Student: The target is a bacterial thioesterase domain-containing protein: MTILEHYRKVLNGELKQSPVECLMGLKLISVEDGEATYEMQASEQHANPQGTCNGGIIGILADMAMGIAYGSTLQEDETFTTIEMKVNFFKPVWKSKIKARATLYKRGQTIGFIQCDITDENGKLIAHASSTCMTLRGDKAQGR

The starting nanobody is: EVQLVESGGGLVQAGGSLRLSCVASGITDDLYLMAWYRQPPGNERDWVATIKDSDTKYADSVKGRFTVSRDNAKNTLYLQMNSLEPEDTATYYCWDRDRDIWGQGTLVTVSS

Folding the sequences together gives this model.
């Protein structure tokens, strides 16, 4: 079963989301070849002492979306690992719904680059993320 | 915390109908993806139907006979089961995907 096939089942309620997604309140909204969208409701459970959503939580949301976007392009004998991720925060998030839409920007045979827009309920950009992922095959994919 | 409670199970003759309900309480944000699963006696829990927003999906074994729906004002999920067969005998569970929360189940027995 490919990563795309797996996440289509998650999208359809035929399989569970991962424990970390449930822990953080991340909701898979859509998955396509090279695209994935996650959503979360930012609440007091995600807050810094000042009341805004912790930047690391926004980072987890973006990382999940970008990872699934990359993984959705992989074959059955392939897996991946994230090499680098960067998030730029533009607006604070209080108690609101935010959406992370990740799209594969460029994929070579081994290395790919993914971008992710994080938006609020009104479509305003609150953060932008990017990631570099590496495809693993054969012995390197074992146990992953 | 969010809790799910199913009801509406019972004994019904083959060809009959039942409507199951699942009431969600303790809601602090939206319910997005909800599903019905069933566990036949001595078997694993199987996916039956899913609803997310206005989209519905069904397992092949129930397509055309079962309808999932919800009433957001009551935080209630429904499963309308028509043309019931003995193979539909199972404990039926309501599931919230995003929280990974299950109800306790409601038993449906379809007699021949």
């Amino acid at each position: 079963m490919t990563i795309l096939e797996h996440y289509r089942k998650v999208l359809n309620g035929e399989l569970k989301q991962s424990p970390v997604e449930c822990l953080m309140g991340l909701k898979l909204i859509s998955v396509e070849d090279g695209e994935a969208t996650y959503e979360m409701q930012a609440s007091e459970q995600h807050a810094n002492p000042q009341g805004t959503c912790n930047g690391g939580i926004i980072g987890i949301l973006a990382d999940m979306a970008m990872g699934i976007a990359y993984g959705s392009t992989l074959q059955e004998d392939e897996t991946f690992t994230t090499i680098e991720m960067k998030v730029n925060f533009f607006k604070p998030v209080w108690k609101s719904k935010i959406k992370a839409r990740a799209t594969l920007y460029k994929r070579g045979q081994t290395i790919g680059f993914i971008q992710c827009d994080i938006t609020d309920e009104n479509g305003k950009l609150i953060a932008h993320a990017s990631s570099t992922c590496m495809t693993l095959r054969g012995d390197k994919a074992q146990g992953r | 915390e969010v809790q799910l409670v199913e009801s509406g199970g019972g004994l019904v003759q083959a060809g009959g109908s039942l409507r199951l309900s699942c009431v969600a309480s303790g809601i602090t944000d939206d319910l997005y993806l909800m599903a019905w699963y069933r566990q036949p006696p001595g078997n694993e829990r199987d996916w039956v139907a899913t609803i997310k927003d206005s989209d519905t999906k069904y397992a092949d074994s129930v397509k055309g006979r079962f309808t999932v729906s919800r009433d957001n004002a009551k935080n209630t999920l429904y499963l309308q089961m028509n043309s019931l067969e003995p193979e539909d005998t199972a404990t039926y569970y309501c599931w919230d995907r995003d929280r990974d929360i299950w109800g306790q189940g409601t038993l449906v027995t379809v007699s021949s």

Tutor: Every structure and outcome here is a computed prediction, plausible but unverified by measurement.

Student: Numbering each chain sequentially, the first trial is R97->Y + D98->L in the binder's CDR3. R97 touches target V10 and Q17 and hydrogen-bonds to the V10 and L28 backbones; D98 rests on target K27. What would you expect this to do to binding?

Tutor: Probably strengthen it, so this becomes the current lead. Y97 keeps V10 and hydrogen-bonds to Q17, while L98 lies against K27. Binder Y32 gains a bond to the target's L28 backbone, though binder D29 and D30 lose target Q41 and K97. Ring and leucine may suit these partly nonpolar surfaces, but neither can be credited alone.

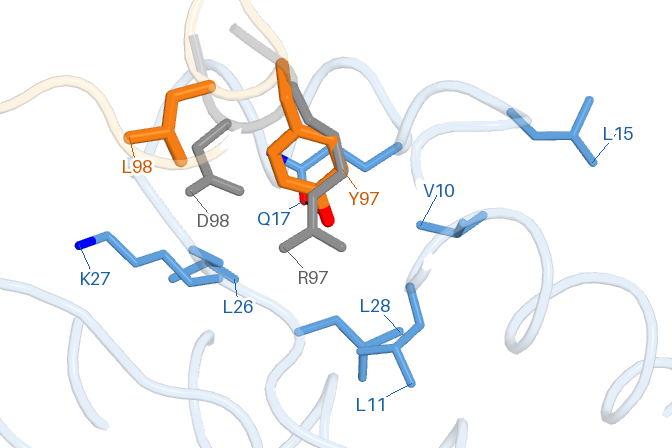
R97->Y + D98->L near target V10, Q17 and K27, with old side chains gray, new ones orange and target residues blue. In every panel, a dashed line is a polar contact in that particular model; some don't hold up in repeat predictions, and the text doesn't count them.

Student: In CDR2, K57 touches target N12, while Y97 meets V10 and Q17. True or false: with K57->S + Y97->H, the binder no longer binds as well as the current lead.

Tutor: True, it is predicted to bind far less well. S57 hardly reaches N12. H97 trades the Q17 hydrogen bond for bonds to the V10 and L15 backbones, which may not make up for having smaller side chains at both positions.

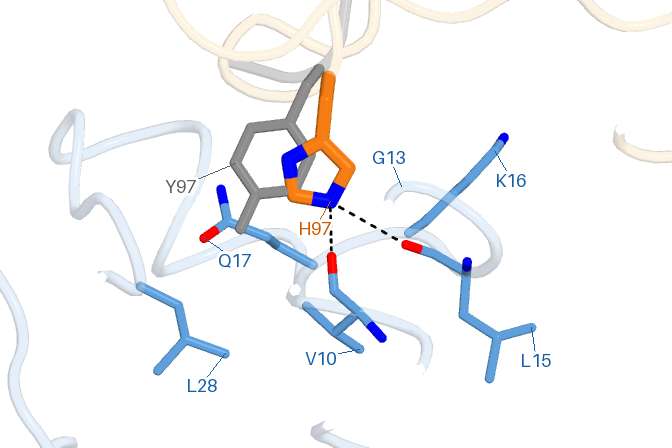
Y97->H among target V10, L15 and Q17.

Student: L33 in CDR1 sits against target G13, and L98 against K27. How would you describe the impact of L33->G + L98->I?

Tutor: Strongly negative, most likely. The binder shifts, G33 has no stable partner, and I98 hydrogen-bonds to K27 through its own backbone. Y32 loses target K27 and L28. Glycine may leave a gap over G13, though either change could drive the shift.

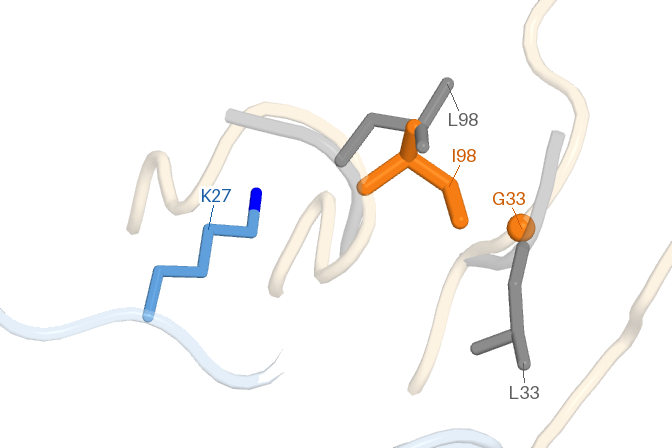
L98->I + L33->G, with target K27 and the old binder superimposed on the new pose.

Student: Binder D30 has no steady partner in the current lead, and K57 touches target N12. What should D30->S + K57->Y do?

Tutor: Probably weaken binding greatly. No reliable bound arrangement emerges, so there are no new contacts to read. Tyrosine may fit poorly beside polar N12, or D30's charge may matter even without a fixed partner.

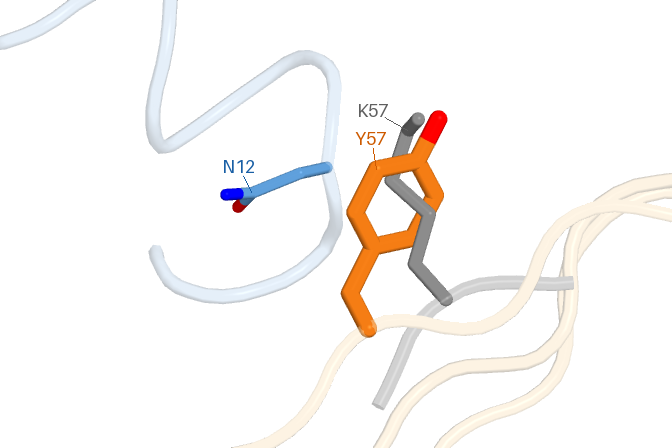
K57->Y beside target N12.

Student: True or false: L33->I alone, at the contact with target G13, leaves binding poorer than in the current lead.

Tutor: True, much poorer in the prediction. I33 touches target L11 instead, and binder K52 loses its bond to the L11 backbone. Isoleucine branches closer to the main chain than leucine, so shape seems to matter here beyond hydrophobicity.

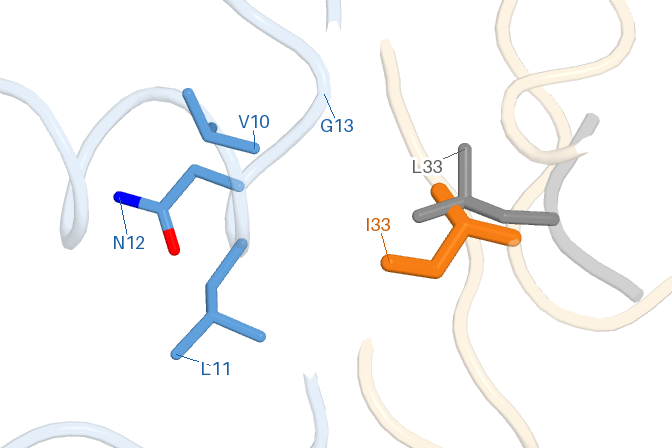
L33->I near target L11 and G13.

Student: D100 in CDR3 forms a salt bridge with target K16. How would you describe the impact of D100->W?

Tutor: Very negative, most likely, with no dependable placement of the binder. A bulky, neutral ring cannot pair with lysine's positive charge, which suggests that the salt bridge is an anchor.

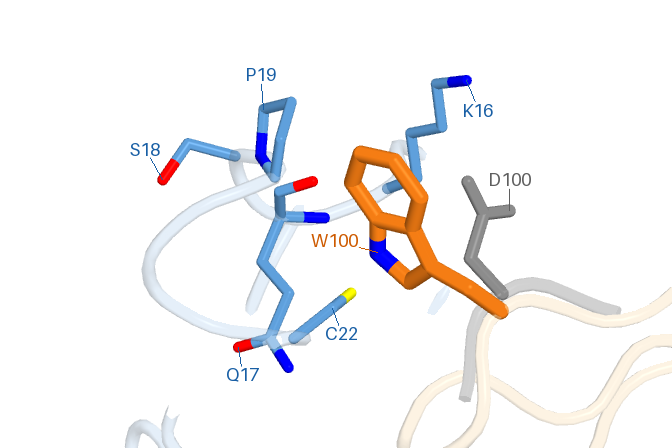
D100->W near target K16, Q17 and P19, overlaid on the earlier design's pose.

Student: K52 in CDR2 hydrogen-bonds to the backbone of target L11. What would you expect from K52->A?

Tutor: Probably far weaker binding; the binder finds no convincing position. Alanine has neither the reach nor a side-chain donor for that backbone oxygen, a likely explanation.

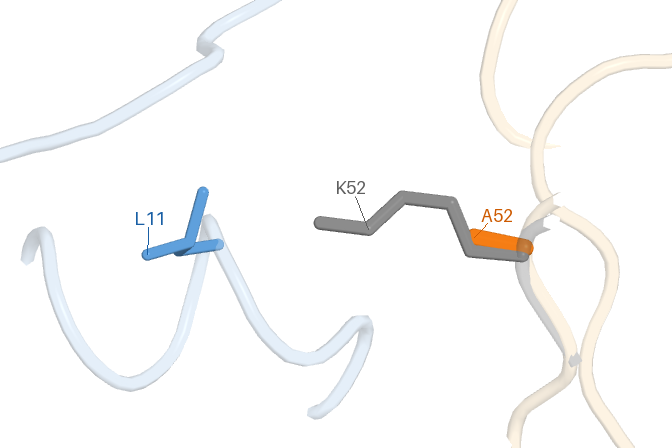
K52->A beside target L11, overlaid on the earlier design's pose.

Student: Y32 in CDR1 lies on target K27 and bonds to the L28 backbone, and Y97 meets V10 and Q17. True or false: Y32->R + Y97->W binds less well than the current lead.

Tutor: True, by a wide predicted margin, and how it would sit is uncertain. Arginine could be repelled by K27, while tryptophan is larger than tyrosine and lacks its hydroxyl. Either might be responsible.

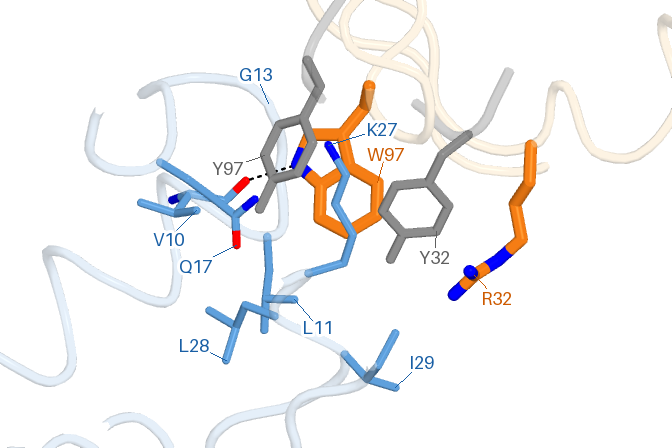
Y97->W + Y32->R near target V10, Q17, K27 and L28.

Student: How would you describe D30->S + D100->R, which replaces the unpartnered aspartate and the one paired with target K16?

Tutor: Most likely very harmful, and no trustworthy complex forms. R100 would bring a positive charge toward K16. That fits the need for an acid suggested by D100->W, although D30->S may contribute.

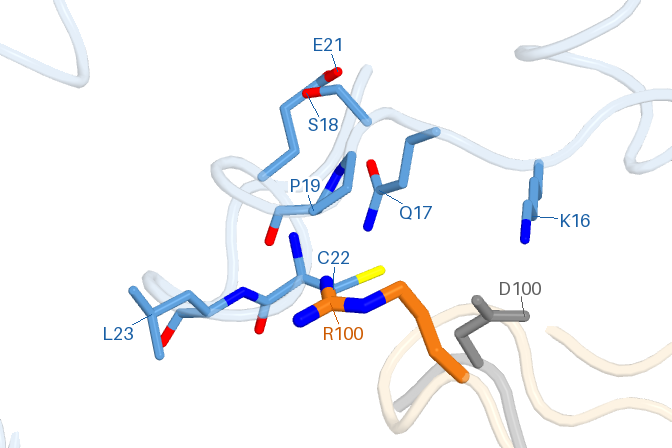
D100->R near target K16, Q17 and E21, overlaid on the earlier design's pose.

Student: T50 in CDR2 touches target N12 and bonds to its backbone, while W95 in CDR3 covers G13 and K16. What might T50->L + W95->E do?

Tutor: Probably weaken binding sharply, leaving the docking unresolved. Leucine lacks threonine's hydrogen-bonding hydroxyl, and glutamate, though it could attract K16, lacks tryptophan's broad face. Their separate costs are unknown.

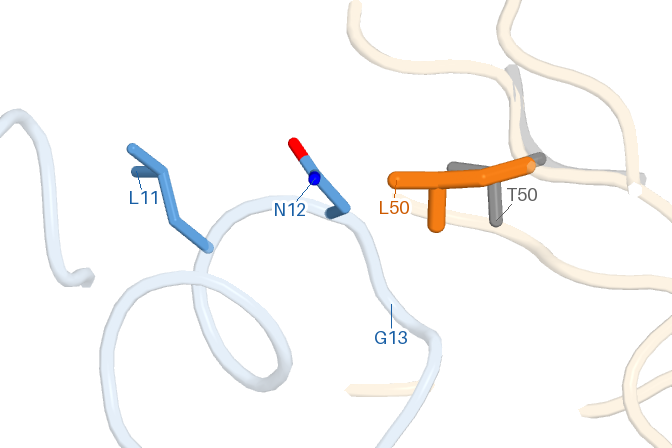
T50->L near target L11, N12 and G13, overlaid on the earlier design's pose.

Student: True or false: K52->L + Y97->W, at the bond to target L11 and the contacts with V10 and Q17, falls short of the current lead.

Tutor: True, expected binding is far worse, without a credible binding mode. Leucine, like alanine, offers L11 no side-chain hydrogen bond. Tryptophan at 97 could also hurt, but it has appeared only alongside other changes.

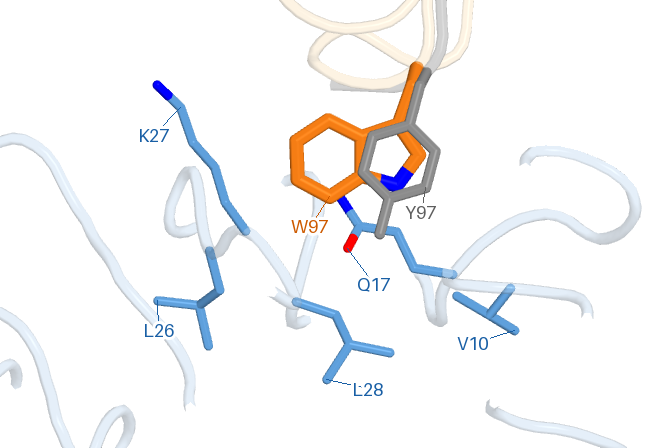
Y97->W near target V10, Q17 and L28, overlaid on the earlier design's pose.

Student: W95 covers target G13 and K16, and Y97 bonds to Q17. What is the impact of W95->Y + Y97->P?

Tutor: Heavily negative, most likely, with no clear fit to the target. Tyrosine offers a smaller ring at 95, and proline removes the ring and hydroxyl at 97 while constraining the loop. CDR3 may lose both surface and shape.

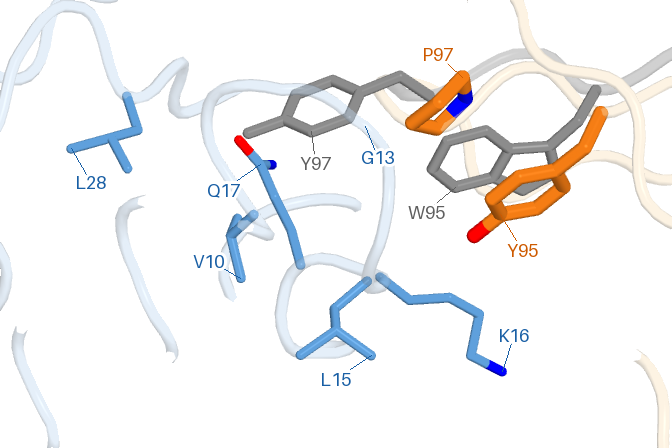
Y97->P + W95->Y near target V10, G13, K16 and Q17.

Student: Y32 meets target K27 and the L28 backbone, and W95 meets G13 and K16. What would you expect of Y32->F + W95->Q?

Tutor: Probably a large loss of binding, and the orientation is in doubt. Phenylalanine drops the hydroxyl that likely bonds to L28, and glutamine gives up the aromatic surface. Either loss could be enough.

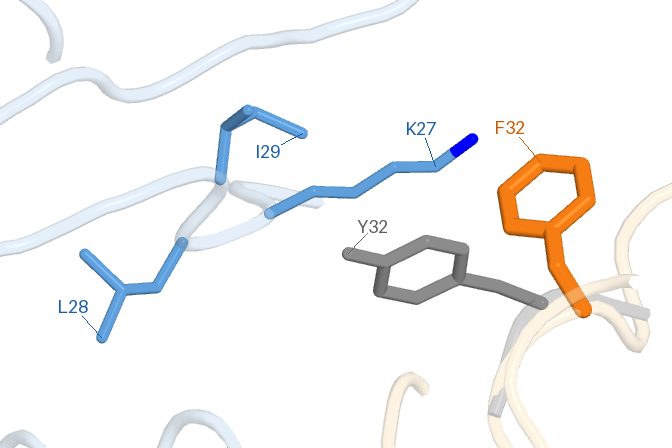
Y32->F near target K27, L28 and I29, overlaid on the earlier design's pose.

Student: True or false: with K52->R, at the hydrogen bond to target L11, the binder no longer binds as well as the current lead.

Tutor: False; it is predicted to bind better and becomes the current lead. R52 keeps the backbone bond and also lies against L11, while Y97 gains a bond to the target's L28 backbone. Arginine apparently preserves the long, positive donor that alanine and leucine lack, and its flat tip adds contact surface.

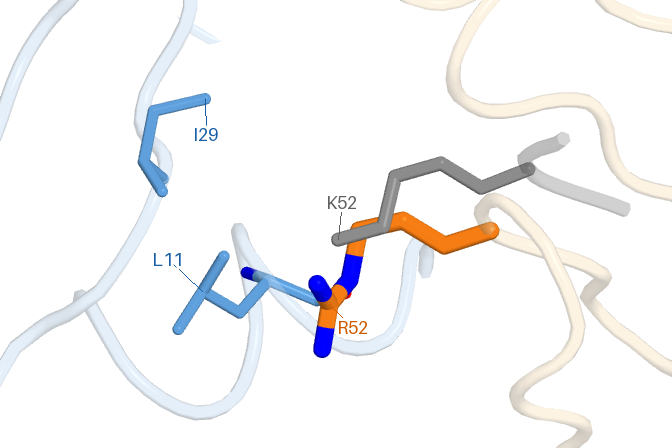
K52->R beside target L11 and I29.

Student: T50 bonds to the backbone of target N12, and Y97 now engages V10, Q17 and L28. How would you describe T50->R + Y97->R?

Tutor: Severely negative, most likely, with no well-defined complex. The starting design docks with arginine at 97, so I suspect crowding at 50, but this pair cannot establish that.

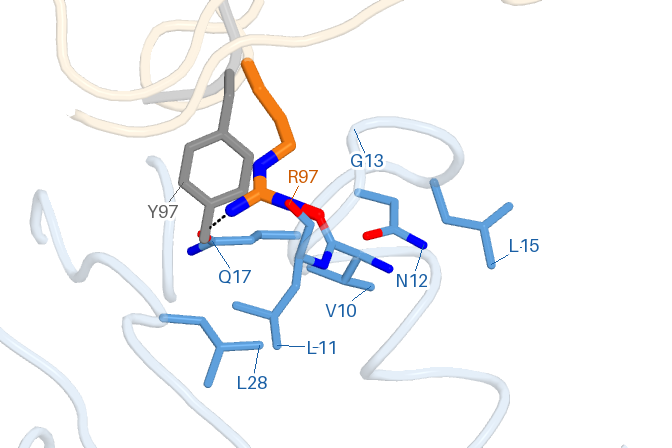
Y97->R near target V10, Q17 and L28.

Student: Which design is best overall?

Tutor: The one carrying R97->Y + D98->L + K52->R, predicted to bind far better than the start, with a confidently modelled interface: EVQLVESGGGLVQAGGSLRLSCVASGITDDLYLMAWYRQPPGNERDWVATIRDSDTKYADSVKGRFTVSRDNAKNTLYLQMNSLEPEDTATYYCWDYLRDIWGQGTLVTVSS

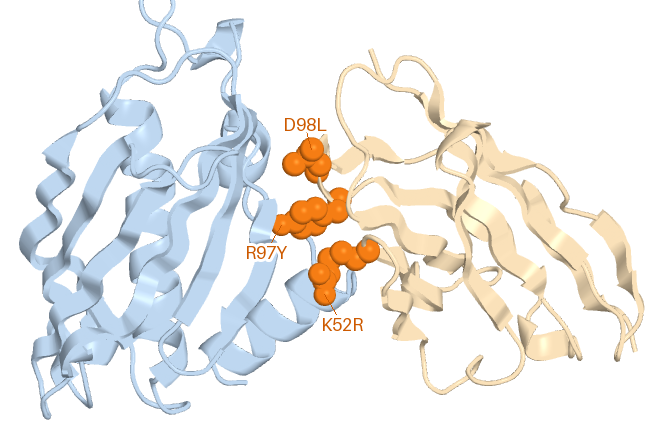
The final complex, with the target pale blue, the binder pale orange and side chains that differ from the start as orange spheres.

Student: What does this target want from a binder?

Tutor: The predictions favor hydrogen bonds to the exposed backbone from target L11 to E14, supplied by binder R52, T50 and framework Y37. Single changes give the firmest guidance: a long, positive donor at 52, preferably arginine; leucine rather than isoleucine at 33, over target G13; and an acid at 100, facing K16.

Paired changes more tentatively favor a small polar residue at 50, lysine at 57 beside target N12, and tryptophan at 95 over G13 and K16. They also favor tyrosines at 32 and 97, which combine packing with bonds to the target's L28 backbone, and leucine at 98 against K27. In the final model, binder D30 pairs with target K27 and K97, and framework W47 rests on E14, though neither is tested alone.

The predictions argue against stripping out these hydrogen-bonding groups, shrinking the side chains over G13, or placing bulk or positive charge opposite K16.